The target is [Ribosomal protein bS18]-alanine N-acetyltransferase from Pseudomonadota.

Target sequence: MLSAQVEILPLGHGDVDEMLAVEKGVYAFPWTRGNFVDSIVAGYSVWGCRVAGDLVGYFVVMLALDEAHLLNLSVTEKRQGMGFGALLLRHAMQSARRAGAVVLLLEVRRSNTRALALYEHFGFQQIGVRRDYYAAALGREDALVLQHVLEEVSG

Starting minibinder sequence: SIREEAREVLKEAKEELGDLKPFLDAFNEYVARFPPTPSIGIYIAINKSKLSKEVKRKLLDLGKELSVEEFKELLEEAAKQ

Computed backbone of the complex, before any changes:
């Protein structure tokens, strides 16, 4: 799968429809078109992974002071479990380091075991819980707040 | 307690801004724009504020521990004072 032409490139206004299509295919409670547009207008770090031109996934990173927030990390359902999440997360951490962040923070559903396994593999540590944060089919679900200390580049 | 700490930090924020109403309005707007992930609105409101780096740091730390509803309640309380 990763042997095909794989590109990680910045995304802009022309990519919003593709991101929204992926988003709606992955989440019961997706981001809106406006959320993607606002992220691009605000100048957040928005990057996507394309395989042979097809958008496979994307991330959105916002810098606040010296901490980066991973606001969205998504991979199409059909391409999950193939290493694209890890690839995108590496680039998100690189983007955060280049922007001067010393930590990368994210929030994730307690029930999202695939994402939790990914973040645990990369050494993210739980630093908090937001009770009843996410909408869910049967009420609300907690968010775990995770943090990874970003290593400085030797040099 | 975390709530008492938040009250003290929001008092500092009010002293810096003079009036918390614009910050409360921004908070409400950004939270409403991200219904699936409303905590994003907390971080955006803090980041875009004219607060000092020190107070922003404290609020960002509190924003990771408080629920959106708790942060809203405490901010509304502080804005009335």
């Amino acid at each position: 799968m990763l042997s095909a032409q794989v590109e990680i490139l910045p995304l802009g206004h022309g990519d919003v429809d593709e991101m929204l299509a992926v988003e709606k295919g992955v989440y019961a409670f997706p981001w809106t078109r406006g959320n993607f547009v606002d992220s691009i207008v605000a100048g957040y770090s928005v990057w996507g992974c394309r395989v042979a031109g097809d958008l496979v996934g994307y991330f959105v990173v916002m810098l606040a002071l010296d901490e980066a927030h991973l606001l969205n990390l998504s991979v199409t359902e059909k391409r999950q479990g193939m290493g694209f999440g890890a690839l995108l997360l590496r680039h998100a951490m690189q983007s955060a380091r280049r922007a001067g962040a010393v930590v990368l923070l994210l929030e994730v559903r307690r029930s999202n075991t695939r994402a939790l396994a990914l973040y645990e593999h990369f050494g993210f540590q739980q630093i908090g819980v937001r009770r009843d944060y996410y909408a869910a089919a049967l009420g609300r679900e907690d968010a775990l707040v995770l943090q990874h200390v970003l290593e400085e580049v030797s040099g | 307690s975390i709530r008492e700490e938040a009250r003290e930090v929001l008092k500092e924020a009010k002293e810096e801004l003079g009036d918390l109403k614009p910050f409360l309005d921004a908070f409400n707007e950004y939270v409403a724009r991200f219904p699936p992930t409303p905590s994003i609105g907390i971080y955006i409101a803090i980041n875009k504020s004219k607060l000092s780096k020190e107070v922003k740091r404290k609020l960002l730390d509190l924003g990771k521990e408080l629920s959106v509803e708790e942060f809203k309640e405490l901010l509304e309380e502080a804005a009335k004072q």

Every structure and outcome here comes from computation, and no affinity has been measured.

## Mutant 1: R33H

The starting design is the first template, meaning the best design so far, against which a mutant is compared. R33H replaces an arginine in the binder's helix 2 that forms a salt bridge with target D38 and a backbone hydrogen bond to target N35.

Predicted affinity increases, and R33H enters the template. Histidine keeps the backbone bond, hydrogen-bonds to D38 and rests against target G34 and D38. A compact ring may fit this surface more snugly than a long, flexible arginine.

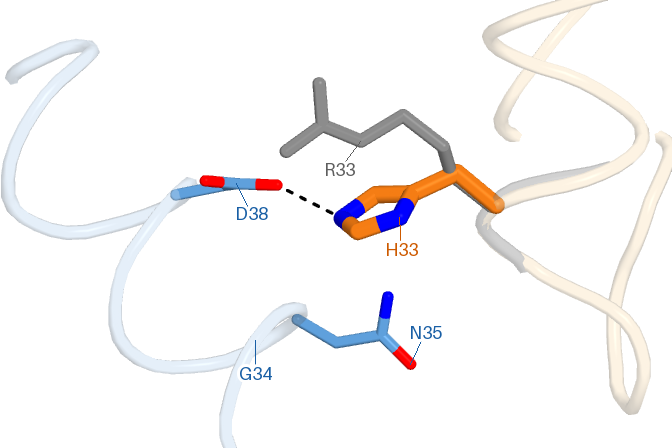
R33H beside target G34, N35 and D38, with the old side chain in gray, the new one in orange and target residues in blue. These views use one predicted model apiece and draw its polar contacts as dashes; the discussion ignores those that don't recur across predictions.

## Mutant 2: K64I

Binder K64, in helix 4, pairs its charge with target E67 and lies against target L105. K64I is predicted to destabilize the complex severely, so the template stands.

The mutant cannot be placed reliably on the target, leaving its contacts unknown. Lysine offers both a greasy stem and a charged tip, and isoleucine presumably fails to replace the tip.

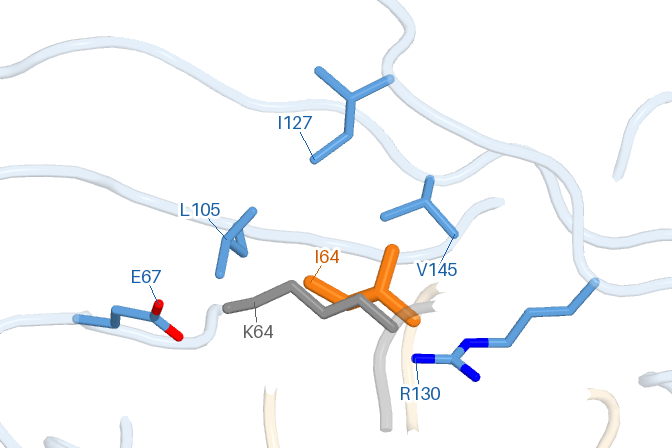
K64I with target E67, L105, I127, R130 and V145.

## Mutant 3: L60H

L60H alters a helix 4 leucine that nestles against target A64, L65 and E67. This mutant badly underperforms in silico and is dropped.

No dependable binding mode emerges. The flat, polar histidine ring is probably a poor match for the small hydrophobic patch that leucine covers.

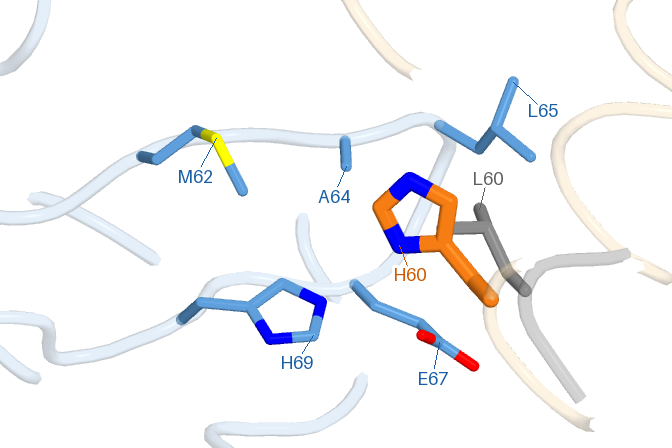
L60H among target M62, A64, L65, E67 and H69.

## Mutant 4: L60A

L60A trims the same leucine, with its contacts to target A64, L65 and E67, to a methyl group. Predicted affinity decreases sharply, and the template keeps L60.

Again the placement is uncertain. Alanine is nonpolar and favors helices, so the two substitutions together suggest that this site needs leucine's bulk as well as its hydrophobicity.

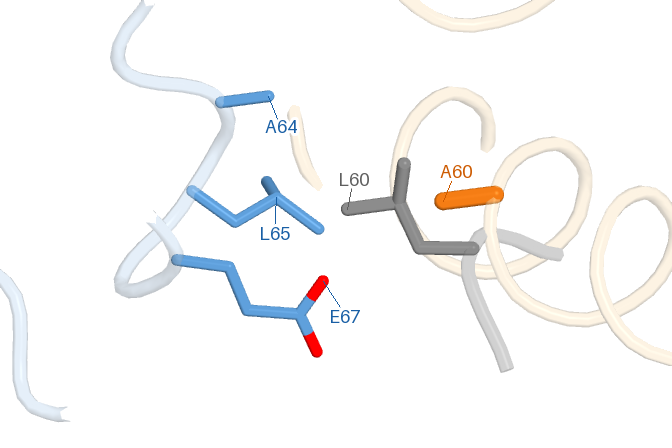
L60A next to target A64, L65 and E67.

## Mutant 5: Y43H+K53E

Binder Y43, in helix 3, leans on target H69 and hydrogen-bonds to target E107 and R130, while K53, in helix 4, touches target L65. Y43H+K53E is expected to hurt greatly, and neither edit is kept.

The modelled arrangement is too uncertain to read. Histidine may fall short of tyrosine's partners, and glutamate adds negative charge near the acidic target D66 and E67, but the two effects cannot be separated.

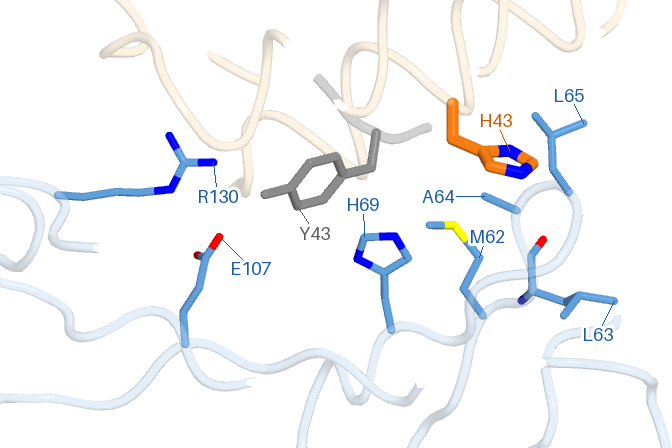
Y43H, with the mutant laid onto the earlier design's pose, near target M62, H69, E107 and R130.

## Mutant 6: I44T

Binder I44, in helix 3, only grazes target Y44 and M62 in this template. I44T is predicted to destabilize the complex and is set aside.

Threonine gains a hydrogen bond to target Y44, and binder Y43 now meets M62, but binder T37 loses its backbone bond to target Y133. A new hydrogen bond need not be a net gain: the hydroxyl may give up more in contact with water than it recovers here.

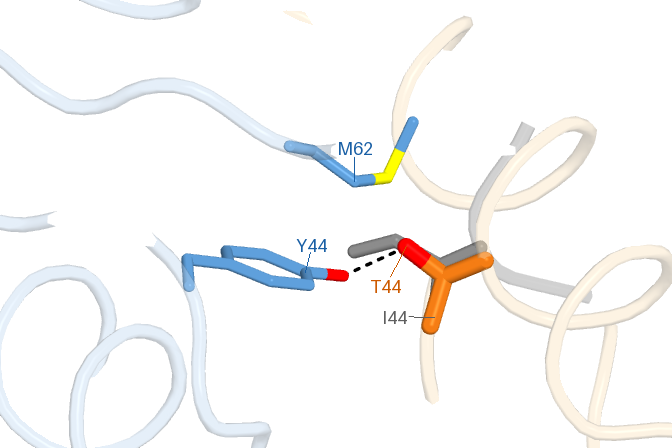
I44T facing target Y44 and M62.

## Mutant 7: P38I+K53M

Binder P38 sits at the start of helix 3 against target Y133, and K53 lies along target L65. With P38I+K53M, predicted affinity falls steeply, and the template is unchanged.

There is no trustworthy structure to inspect. Losing proline's rigidity or lysine's charge could each be responsible, and this pair alone cannot distinguish them.

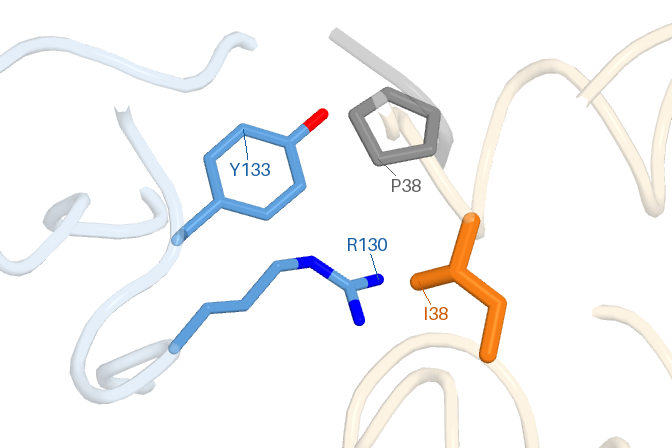
P38I, with the mutant laid onto the earlier design's pose, near target R130 and Y133.

## Mutant 8: H33F

Binder H33 contacts target G34, hydrogen-bonds to D38 and bonds through its backbone to N35. H33F performs about as well as the template in silico, so histidine stays.

Phenylalanine lies against all of these target residues and keeps the backbone bond, though it cannot hydrogen-bond to D38 through its ring. That side-chain bond therefore seems dispensable, or replaceable by packing.

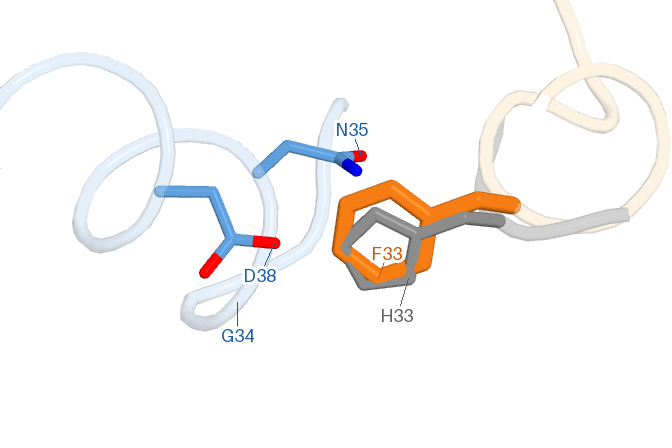
H33F beside target G34, N35 and D38.

## Mutant 9: Y43F

Y43F removes just the hydroxyl from the binder tyrosine that touches target H69 and hydrogen-bonds to E107 and R130. The edit is predicted to destabilize the complex strongly and is discarded.

The binder no longer settles into a credible position. Since the ring is retained, the likely cause is loss of the hydroxyl, which can both donate to glutamate and accept from arginine. Histidine's shorter reach in mutant 5 may have posed a similar problem.

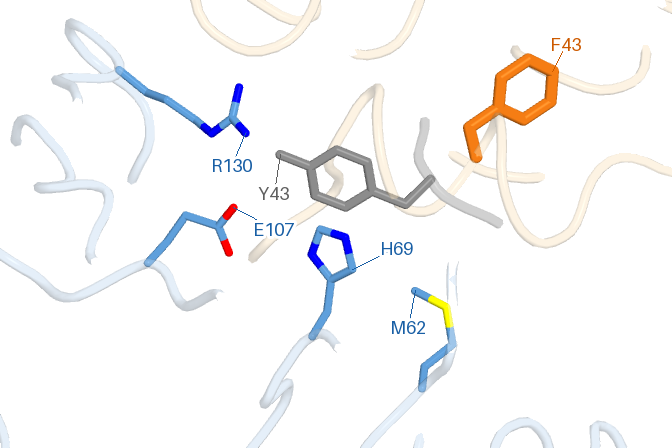
Y43F among target M62, H69, E107 and R130.

## Mutant 10: F34W

Binder F34, in the loop after helix 2, rests on target W31 and N35. F34W outperforms the template in silico and is carried forward.

Tryptophan touches the same residues. Its larger ring system may cover them more fully, although the contacts alone do not explain the gain.

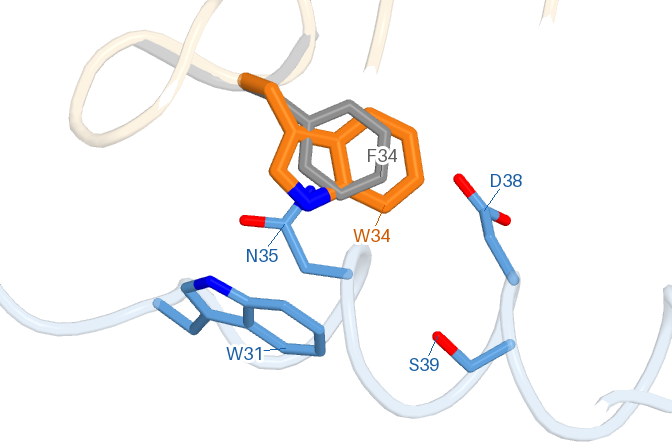
F34W with target W31, N35, D38 and S39.

## Mutant 11: P38I

P38I now comes alone, replacing the binder proline that sits against target Y133. It is expected to hurt substantially, and P38 remains.

Isoleucine still touches Y133 and adds a backbone hydrogen bond to it. Binder T37 also gains contact with target Y134, and binder R57 with target E67. These additions do not account for the decline; proline may be valuable because it stiffens the start of helix 3. P38I could thus suffice to explain mutant 7, leaving the effect of K53M unknown.

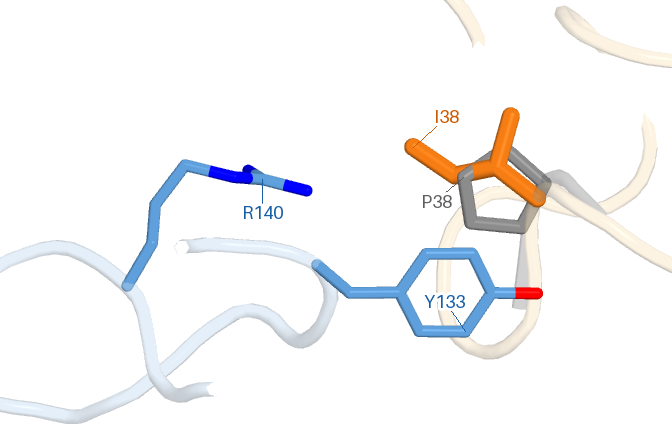
P38I near target Y133 and R140.

## Mutant 12: Y43P

Y43P puts proline in place of the helix 3 tyrosine that engages target H69, E107 and R130. A large decrease in predicted affinity follows, so the template retains Y43.

Proline touches target M62 and H69 but makes no bonds to E107 or R130. Binder H33 gains a hydrogen bond to target N35 and I44 meets M62, while I40 loses target W31 and N47 loses the backbone of target L63. The missing hydroxyl is again a likely cause, perhaps compounded by proline distorting the helix.

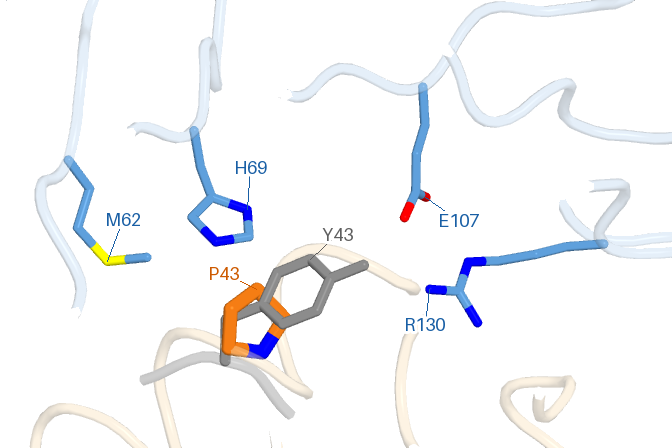
Y43P with target M62, H69, E107 and R130.

## Mutant 13: H33K+T37E

In the current template, binder H33 holds only its backbone bond to target N35. T37, in the loop before helix 3, touches target Y133 and bonds to it through the backbone. H33K+T37E is predicted to stabilize the complex, and both edits join the template.

K33 preserves the N35 bond. E37 trades the Y133 contacts for a hydrogen bond to target W31, and binder I44 settles against target M62. Glutamate's reach may suit the indole NH of W31, and lysine complements the nearby target D38, but neither edit can be credited alone.

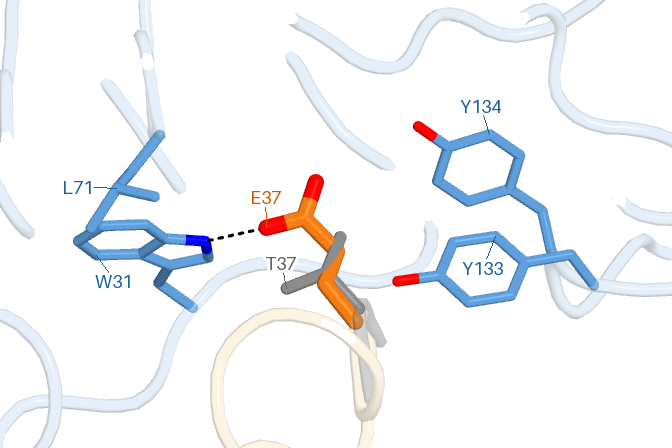
T37E amid target W31, L71, Y133 and Y134.

## Mutant 14: P38F

P38F offers an aromatic ring where binder P38 meets target Y133. The mutant underperforms by a wide margin in silico and is not kept.

Phenylalanine forms a backbone hydrogen bond to Y133 but loses the packing against it. Both replacements at this position add such a bond and still fare poorly, which supports the inference that proline's compact, constrained shape matters more.

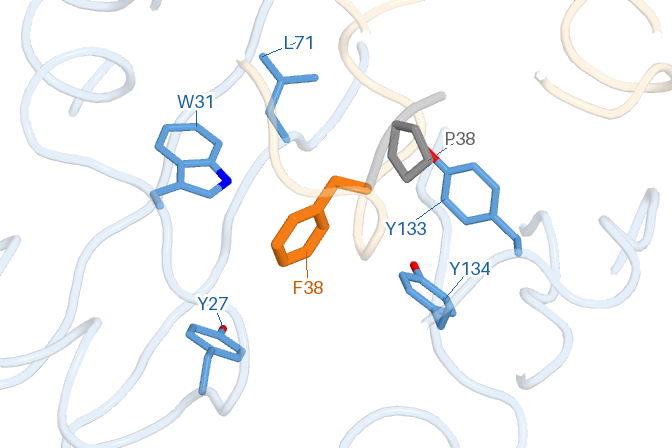
P38F, with the old binder laid onto the new pose, near target Y27, W31, L71, Y133 and Y134.

## Mutant 15: E37Q+S67A

Binder E37 hydrogen-bonds to target W31, and S67, in the loop after helix 4, just brushes target R130. E37Q+S67A leaves predicted affinity essentially unchanged, and the template stays as it is.

Q37 keeps the W31 bond and adds one to the backbone of target L71. A67 makes no consistent contact, and binder I44 loses target M62. Unless the edits offset each other, position 37 seems to need hydrogen bonding more than negative charge.

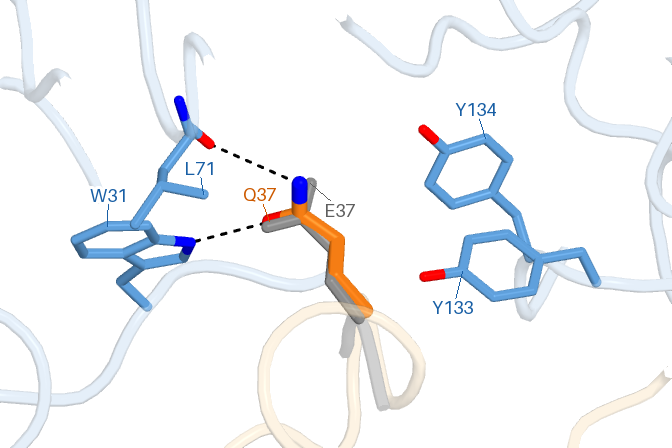
E37Q amid target W31, L71, Y133 and Y134.

## Mutant 16: I42M

Binder I42, in helix 3, has no consistent contact with the target. I42M is expected to help and becomes part of the template.

Methionine only skims target R130, which hardly explains the improvement. Its unbranched side chain generally suits helices better than isoleucine does, so the benefit may arise within the binder.

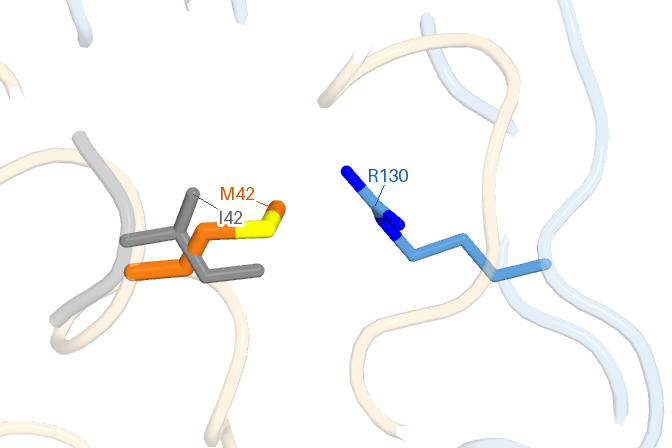
I42M near target R130.

## Mutant 17: I44A

I44A shortens the binder isoleucine that now rests on target M62. The edit is predicted to be roughly neutral, and I44 is retained.

Alanine makes only glancing contact with target Y44 and M62. Binder E37 gains contact with target Y133, while K33 loses a salt bridge with target D38 and Y43 its bond to target E107. Bulk appears optional here, so threonine's earlier penalty more likely reflects polarity than size, although the templates differ.

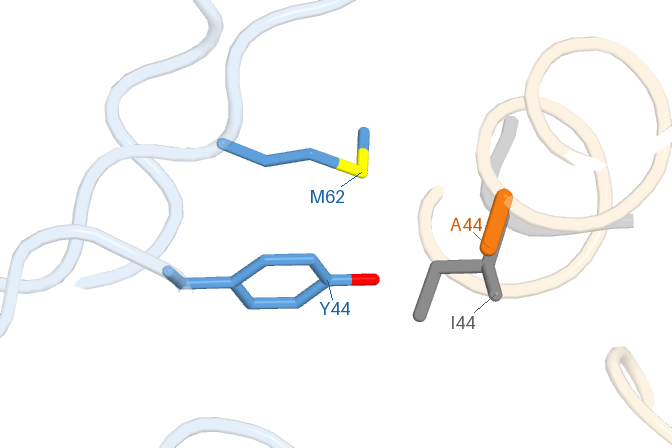
I44A facing target Y44 and M62.

## What the target wants

The best design is mutant 16, which carries R33K+F34W+T37E+I42M relative to the start. It far outperforms the starting design in silico, and its interface is predicted with confidence.

Final sequence: SIREEAREVLKEAKEELGDLKPFLDAFNEYVAKWPPEPSIGMYIAINKSKLSKEVKRKLLDLGKELSVEEFKELLEEAAKQ

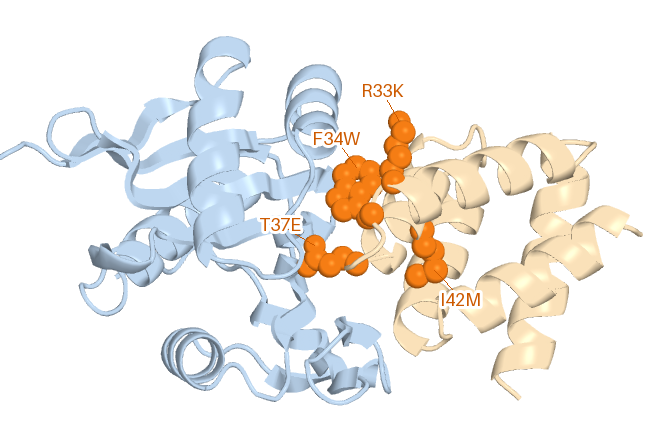
The final complex, with the target in pale blue, the binder in pale orange and side chains that differ from the start as orange spheres.

In binder helix 3, the predictions favor proline at 38 against target Y133 and tyrosine at 43, whose hydroxyl reaches target E107 and R130. In helix 4, they favor leucine at 60 over target A64 and L65, and lysine at 64 to meet target E67 and L105. Every tested replacement at these positions brings a large predicted loss.

Other modelled contacts were never edited, so their importance is untested. Binder S39 hydrogen-bonds to target E107 and Y133, I40 covers target W31 and L71, N47 bonds to the backbone of target L63, and R57 pairs with target D66 and E67.

There is more freedom around target W31 and N35. The predictions favor tryptophan at binder position 34 and, less certainly, a hydrogen-bonding glutamate or glutamine at 37. Position 33 accepts lysine, histidine or phenylalanine, each preserving the backbone bond to N35. Methionine is preferred to isoleucine at 42, and position 44 tolerates isoleucine or alanine.

The predictions argue against removing the Y43 hydroxyl or the K64 charge, making L60 smaller or polar, placing threonine at 44, and giving up P38, even for a residue that adds a hydrogen bond.